Target, the ARID4A/B PWWP domain-containing protein from Smittium culicis: MEDSSYSNLSHKQDNGSEIKYNDQTLQNTENSTWEHKQIVFVDPLDRNTKYWWAAMIVPKSEIDSSMNCDAVTENECVVRYFEDNKFSIVPYSDLAVFDINKEPYLRFKESAGSELDLDSGIQLALEYLNSGKLPTDFKWAAWEQQTTSTFKKPNSPKS
Binder, an 85-residue minibinder, as it stands at the start: QSEELAEAIVEEFEKNGFRLVSREERPDGSIVYTLRRGENVVIRVEVRQEDEGPSVYISSEKGVLAQVSEKTYLRDVKMVLRRAQ

Structure prediction before any mutation:
């Protein structure tokens, strides 16, 4: 039941990213990757949990007062949880990439099995990644403006 | 239900060295719990009556730290505790 030998073969295409060995490297170098509406895991800060919570990063330029995250600092970001649409301040050190082909998803799937698959936040995050579908009212004001601008083709503003 | 969540949050702070120093019900129906740890650390837990229904917040003197839900409140308390040292 040792699976490490085949995973070695399947990971020969490890393109540089797991060369990074430092959690703080993600915080400093990859803040630019956090500038997009990236899907992440958020650490629940509970050692009894088998997996983390699914959320989306709110880019710093899109944070507004309606999110009630006034106290966010430069070492933190704002996320929106898929399960309940709530915003939260989260240090970058409490985040991990949400990718079904990478850690920590693979580890969470192994340890939690069907509990992970049945988690409503995880399901909603996966649905978004697969089809672009979001929970009701999940977009925020700046995001709505971007989407409306893209589809707000004026029906010829006649002068 | 939101008052029950607020009281659970207060209880978690009390487990971590905070003392509840006041509970105030305001004319607009909001409820504010003020907690202290020592001389310098003040936290407020507020039940606000909003158009979409009551909501629960944790704030410091610098501003709102979290809008809290039943899912996240333990994490939210731990986050606030880390900020307060």
């Amino acid at each position: 039941m040792e699976d490490s030998s085949y995973s070695n073969l399947s990971h020969k295409q490890d393109n540089g990213s797991e060369i990074k060995y430092n959690d703080q490297t993600l915080q400093n170098t990859e803040n630019s990757t956090w500038e997009h509406k990236q899907i992440v895991f958020v650490d629940p800060l509970d050692r009894n949990t088998k997996y983390w919570w699914a959320a989306m990063i709110v880019p710093k330029s899109e944070i507004d007062s309606s999110m009630n995250c006034d106290a966010v600092t430069e070492n933190e970001c704002v996320v929106r949880y898929f399960e309940d649409n709530k915003f939260s301040i989260v240090p970058y050190s409490d985040l991990a990439v949400f990718d079904i082909n990478k850690e920590p998803y693979l580890r969470f799937k192994e340890s939690a099995g069907s509990e992970l698959d049945l988690d409503s936040g995880i399901q909603l995050a996966l649905e978004y990644l697969n089809s672009g579908k979001l929970p009701t009212d999940f977009k925020w004001a700046a995001w709505e403006q971007q989407t409306t601008s893209t589809f707000k083709k004026p029906n010829s503003p006649k002068s | 239900q939101s008052e029950e969540l607020a009281e659970a949050i207060v209880e978690e702070f009390e487990k971590n060295g905070f003392r509840l120093v006041s509970r105030e019900e305001r004319p607009d129906g909001s409820i504010v719990y003020t907690l202290r740890r020592g001389e310098n650390v003040v936290i407020r837990v507020e039940v606000r009556q909003e158009d979409e229904g009551p909501s629960v917040y944790i704030s410091s003197e610098k501003g709102v730290l979290a809008q809290v839900s039943e899912k996240t409140y333990l994490r939210d308390v731990k986050m606030v505790l880390r900020r307060a040292q």

Where does the binder sit? It covers a mixed surface on the target. Strand residues V42, W53, Y81 and V90 offer greasy and aromatic contacts, the loop from N68 to T73 offers polar groups and exposed backbone, and E76, E83, D84, D94 and D119 supply negative charge.

What holds it there at the start? Much of the work falls to the binder's helix 2. Its R75 lies among V42, P44, L45 and W53 and pairs with D94, R82 also pairs with D94, and R83 pairs with E76. K78 reaches the backbone of L45, while T72 rests against W53 and Y81. In the loop before that helix, K71 pairs with E83 and S69 hydrogen-bonds to D84. At the other end, Y57 and V64 lie against N68, and V64 also shares a backbone hydrogen bond with A71.

How are the outcomes judged? Both the structures and the changes in binding come from a structure prediction model and its own scoring of the interface; nothing here has been measured in a lab. Each round alters the template, meaning the best design so far.

Round 1: R48P+A66V

Indicate whether R48P+A66V, made in the starting design, raises, lowers or preserves predicted binding to the target.

Prediction: Lowers it. R48, in strand 3, has only a faint contact with the target's N68, and P48 has none. A66, in strand 5, makes no steady contact, whereas V66 reaches S88, and R83 gains a contact with A71. The contacts alone don't explain the loss. One inference is that proline, which lacks a backbone N–H, sits poorly in a strand, but the two substitutions are not separated. The template stays as it is.

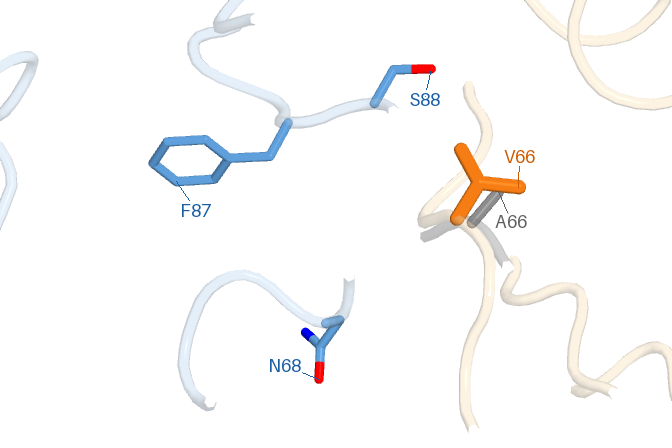
A66V, with the old side chain in gray, the new one in orange and the target's N68, F87 and S88 in blue. Dashes in these pictures mark polar contacts in a single prediction; the text counts only contacts that most of the models share.

Round 2: L65F

Is L65F expected to increase the affinity of the binder for the target?

Prediction: Yes, an increase is expected. Position 65 is in strand 5, facing the target's loop. L65 only grazes N68, A71 and I89, while F65 settles firmly against A71. Elsewhere, V64 gains a backbone hydrogen bond with D70, and D76 gains one to S88. The likely reason is that the larger apolar ring fills more of the space beside A71. F65 joins the template.

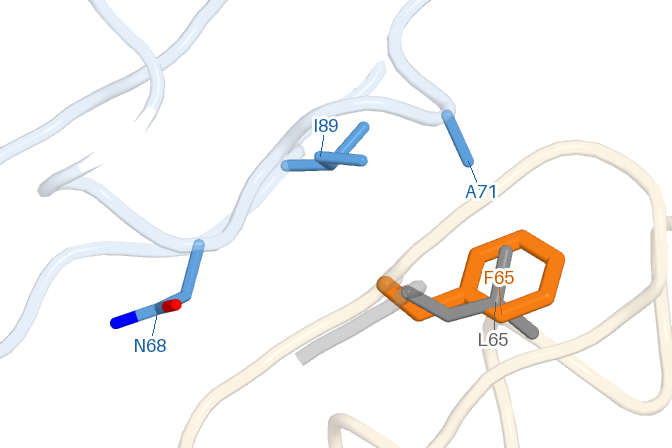
L65F, with the target's N68, A71 and I89.

Round 3: D76K

Say whether D76K raises predicted binding.

Prediction: It doesn't; it lowers it. D76 sits in helix 2 and hydrogen-bonds to the target's S88. K76 still touches S88 and hydrogen-bonds to the backbone of F87, so the site is not left empty, but F65 loses its hold on A71. A plausible reason is charge: the target's own lysine, K86, is close by, and a second positive group may be less welcome there than an acid. The template keeps D76.

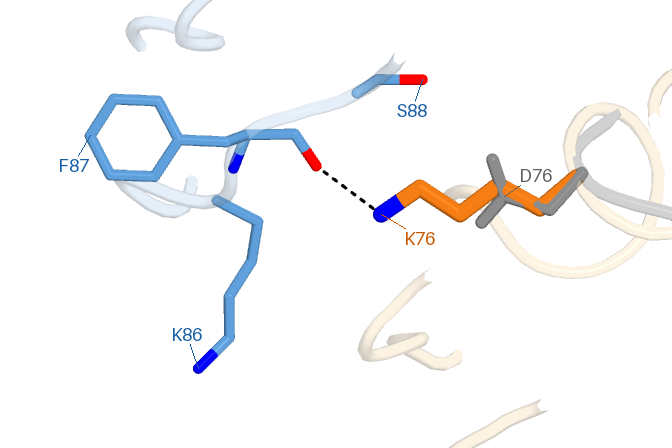
D76K, with the target's K86, F87 and S88.

Round 4: K62F+S69Y

Characterise the binding outcome predicted for K62F+S69Y.

Prediction: Impaired binding, by a large margin. Both positions are in loops. K62 lies lightly against D70 and A71, and S69 hydrogen-bonds to D84 and touches K86. In the new model the binder takes up a different pose, and neither F62 nor Y69 has a steady contact with the target. Two bulky aromatic rings may simply not fit where a flexible lysine and a small serine did, though the pair cannot say which one matters more. The template is unchanged.

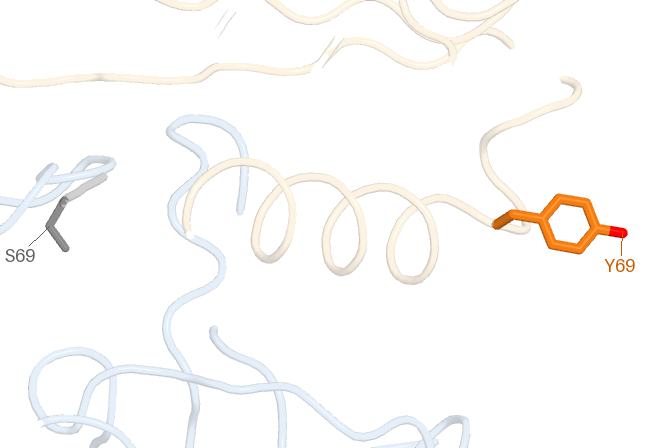
S69Y, with the old binder laid onto the new pose; no target residue is close enough to be drawn.

Round 5: F65R+K71W

If we make F65R+K71W, do we lose predicted affinity?

Prediction: Yes, affinity falls, and by a lot. R65 gives up A71 and turns to N68, with a hydrogen bond. W71, in the loop before helix 2, looks busy: it touches W53, Y81, E83 and D84 and hydrogen-bonds to D84. What it cannot replace is K71's salt bridge with E83. V64 also loses N68 and its backbone hydrogen bonds with D70 and A71. The inference is that neutral tryptophan is a poor trade for positive charge beside acids, but F65R may share the blame. Neither substitution is kept.

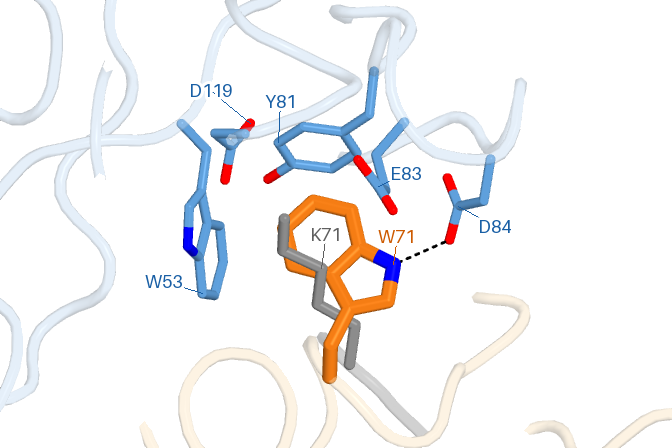
K71W, with the target's W53, Y81, E83, D84 and D119.

Round 6: Q1L+T72H

State whether Q1L+T72H is favourable or unfavourable for predicted binding.

Prediction: Favourable. Position 1, at the start of the chain, has no steady contact with the target as either Q or L. Position 72, in helix 2, does: T72 rests against W53 and Y81, and H72 keeps both while adding a hydrogen bond to D84. R75 also gains a contact with D94. Histidine suits a spot with aromatic neighbours and an acid, since it is both aromatic and polar. That makes T72H the more likely source of the gain, though the round doesn't prove it. Both substitutions enter the template.

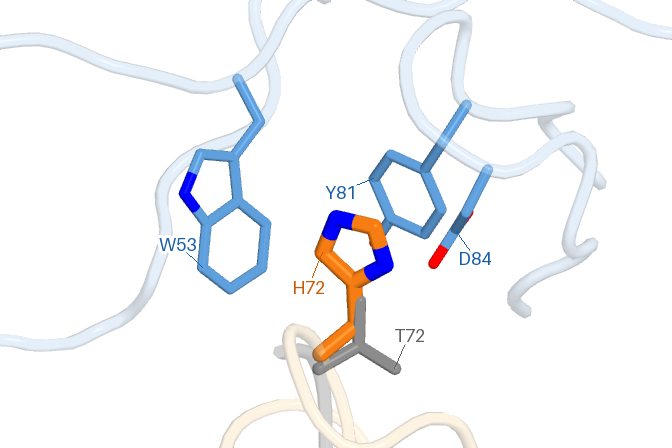
T72H, with the target's W53, Y81 and D84.

Round 7: F65W+R75S

Indicate whether F65W+R75S raises, lowers or preserves predicted binding to the target.

Prediction: Lowers it, and heavily. R75 is the busiest side chain in helix 2, touching V42, L45, W53 and V90, pairing with D94 and hydrogen-bonding to the backbone of D43 and I89. S75 keeps only W53 and gains a hydrogen bond to the backbone of P44. W65 loses the side-chain contacts with A71 and I89, leaving a backbone hydrogen bond with I89. Serine is probably too short, and has no charge, to do arginine's work, although the tryptophan's share is unknown. The template keeps F65 and R75.

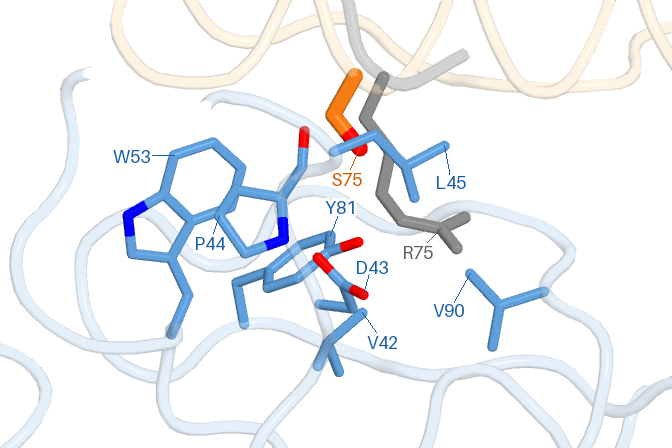
R75S, with the target's V42, D43, P44, L45, W53, Y81 and V90.

Round 8: H72R+R75E

Is H72R+R75E expected to increase the affinity of the binder for the target?

Prediction: No; a large decrease is expected. R72 forms a salt bridge with D84 and stays near W53, but loses Y81. E75 gives up the pairing with D94 and brings its negative charge close to D46, another acid. The binder shifts in its pose, and Y57 and V64 move from N68 to F87. Repulsion between like charges at position 75 is a reasonable explanation, with H72R's part left open. The template stands.

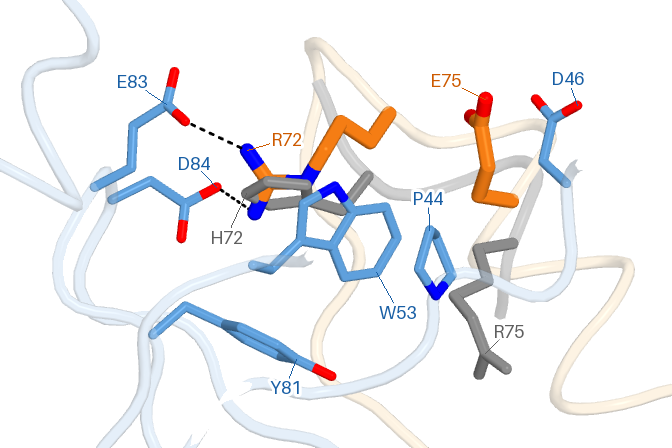
H72R and R75E, with the old binder laid onto the new pose and the target's P44, D46, W53, Y81, E83 and D84.

Round 9: K62Q+F65Y

Say whether K62Q+F65Y raises predicted binding.

Prediction: It doesn't; it lowers it. Q62 makes the same light contact with D70 and A71 that K62 did. Y65 holds on to A71 but loses I89, and Q67 lets go of N68 altogether; M79 picks up I89 in partial exchange. Tyrosine differs from phenylalanine by one polar hydroxyl, which may be less at home beside A71 and I89. Neither substitution is carried forward.

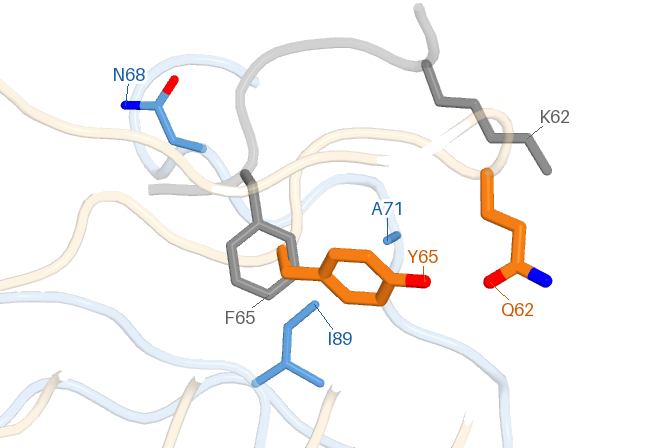
K62Q and F65Y, with the target's N68, A71 and I89.

Round 10: F65A+K78R

Characterise the binding outcome predicted for F65A+K78R.

Prediction: Severely impaired binding. A65 is left with a faint brush against N68. In helix 2, R78 still lies against L45 but loses K78's hydrogen bond to that residue's backbone. The strand 5 end loosens too, as V64 loses its backbone hydrogen bonds with D70 and A71, and A66 loses its own with N68. Alanine's small side chain probably leaves a gap where the ring was, yet the round cannot divide the loss between the two sites. The template remains the same.

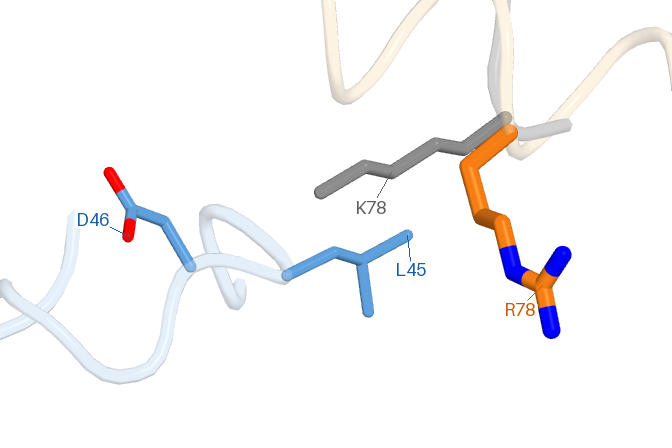
K78R, with the target's L45 and D46.

Round 11: F65L

If we make F65L, which restores the starting residue, do we lose predicted affinity?

Prediction: No, affinity is roughly kept. L65 gives up the contacts with A71 and I89 but shares a backbone hydrogen bond with I89. K62 now touches A71, V64 touches M67 and A66 touches S88, while Y57 and V64 lose N68. These exchanges may balance out. So the advantage of phenylalanine seen in round 2 does not show in the present template, and leucine, also apolar, is a near equal here. With no gain, F65 stays.

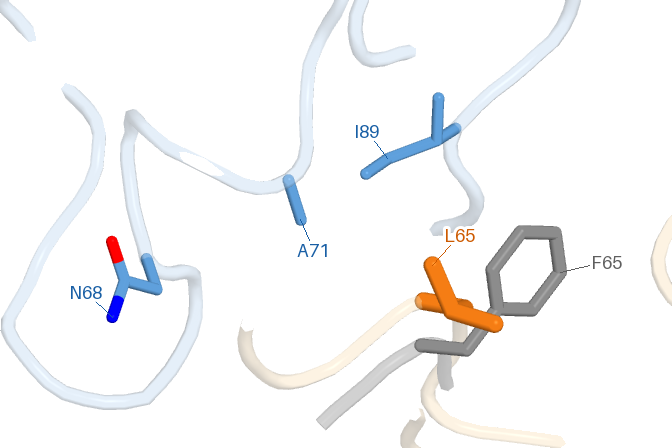
F65L, with the target's N68, A71 and I89.

Round 12: R75Q+R82D

State whether R75Q+R82D is favourable or unfavourable for predicted binding.

Prediction: Strongly unfavourable. Q75 keeps much of arginine's position, near V42, L45, V90 and D94, with hydrogen bonds to D94 and the backbone of D43. It loses W53, the backbone of I89 and, above all, the salt bridge. D82 drops the other salt bridge to D94 and makes no steady contact. Three small gains, by K71, H72 and L74, don't make up for this. Removing two positive charges that face one acid is the likely cause. Both arginines stay in the template.

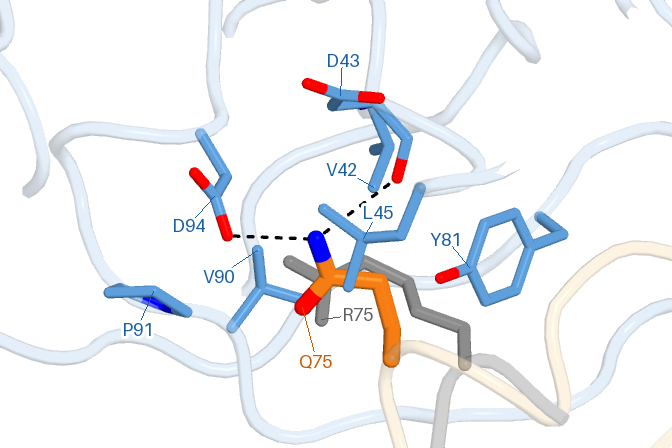
R75Q, with the target's V42, D43, L45, Y81, V90, P91 and D94.

Round 13: K71R+M79L

Indicate whether K71R+M79L raises, lowers or preserves predicted binding to the target.

Prediction: Raises it. K71 pairs with E83; R71 pairs with both E83 and D119. In helix 2, M79 touches P91, and L79 touches P91 and I89. Both changes keep the character of the old residue, positive in one case and apolar in the other, while reaching one more target residue. Either or both could account for the gain. The two substitutions enter the template together.

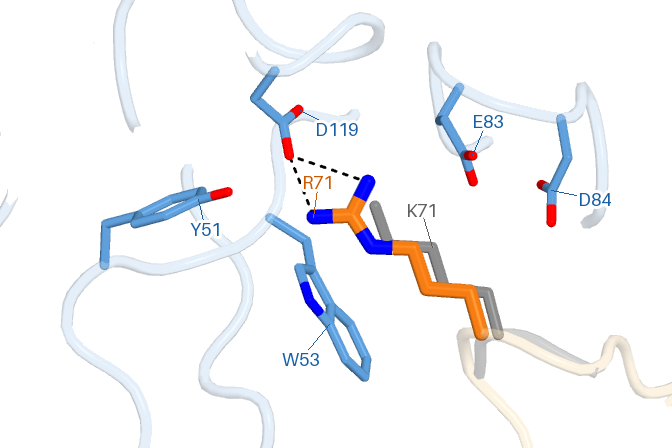
K71R, with the target's Y51, W53, E83, D84 and D119.

Round 14: G63A+V64Y

Is G63A+V64Y expected to increase the affinity of the binder for the target?

Prediction: No; a large decrease is expected. V64 lies against N68, and its backbone hydrogen-bonds to D70 and A71. Y64 keeps only a slight touch on A71, and A63 loses G63's light contact with D70. Nearby, F65 comes away from A71, Q67 from N68, and R75 from the backbone of I89. Tyrosine is probably too large for this tight stretch of loop, though the added methyl at 63 could also disturb it. The template keeps G63 and V64.

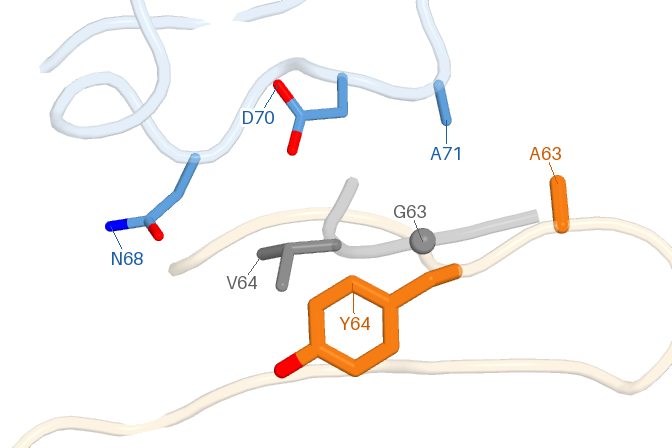
G63A and V64Y, with the target's N68, D70 and A71.

Round 15: V64Q+F65L

Say whether V64Q+F65L raises predicted binding.

Prediction: It doesn't; it lowers it sharply. Q64 gains a side-chain hydrogen bond to N68 and keeps one backbone hydrogen bond with D70, but loses the one with A71. L65 only skims N68 and I89, and Q67 loses N68. Because F65L alone is close to neutral in round 11, V64Q is the likelier culprit, perhaps because a polar side chain replaces an apolar one. That comparison crosses two templates, so it stays tentative. Neither substitution is kept.

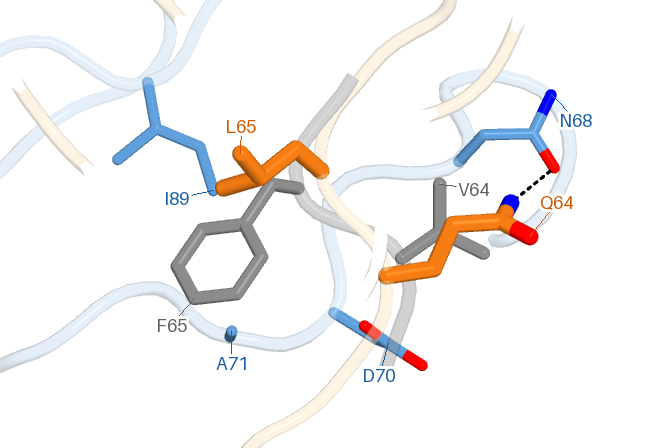
V64Q and F65L, with the target's N68, D70, A71 and I89.

Round 16: F65H+R83Y

Characterise the binding outcome predicted for F65H+R83Y.

Prediction: Badly impaired binding. H65 still touches A71. Y83, in helix 2, meets E76 with a hydrogen bond but loses R83's salt bridge with it and the hydrogen bond to the backbone of A71. A66 and Q67 also lose N68, while R48 gains a hydrogen bond to it and R75 gains P44. The loss of positive charge opposite E76 is a fair explanation, but histidine at 65 may contribute. The template from round 13 stands.

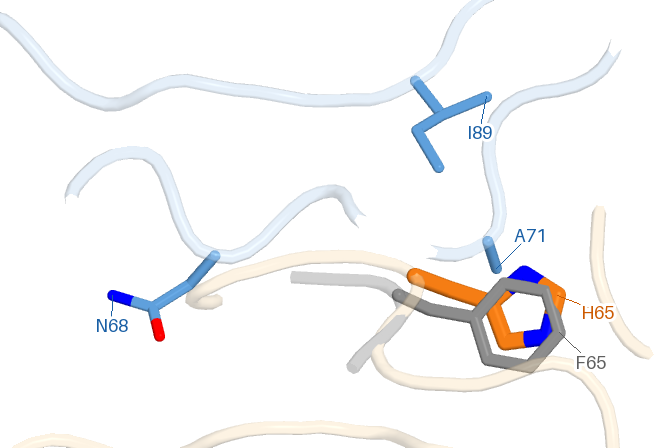
F65H, with the target's N68, A71 and I89.

Where the design ends

Which design is the best? It is the template from round 13, carrying Q1L, L65F, K71R, T72H and M79L, and it is predicted to bind far better than the starting design: LSEELAEAIVEEFEKNGFRLVSREERPDGSIVYTLRRGENVVIRVEVRQEDEGPSVYISSEKGVFAQVSERHYLRDVKLVLRRAQ

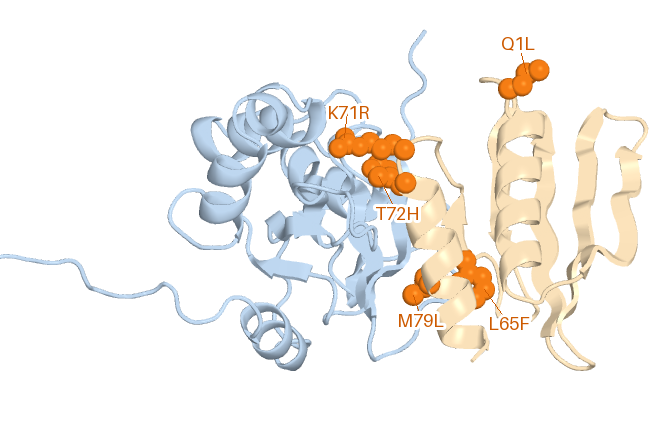
The whole final complex, with the target in pale blue, the binder in pale orange and the side chains that differ from the start as orange spheres.

What does this target want from a binder?

Above all, the predictions favor positive charge facing its acids. R75 is the centre of the interface, and serine, glutamate and glutamine there all go with large predicted losses, each alongside a second substitution. R82 and R83 look worth keeping for D94 and E76, on the evidence of one paired round each. At 71, a positive side chain suits E83, with arginine also reaching D119; tryptophan fares badly in its pair.

At 72, histidine fits between W53, Y81 and D84. At 76, the predictions favor aspartate over lysine, and this is a clean comparison. K78 is best left to hold the backbone of L45, and small S69 to hold D84, though neither is tested alone.

Around N68 and A71, the predictions favor a compact, apolar V64 whose backbone stays within reach of the loop. Position 65 wants an apolar side chain of middling size: phenylalanine or leucine serves, while alanine, tryptophan and the polar or charged choices all appear in losing pairs. Leucine at 79 suits I89 and P91.

What is best avoided? Acids near D46 and D94, bulky rings in the binder's loops, and any trade of a salt bridge for mere contact.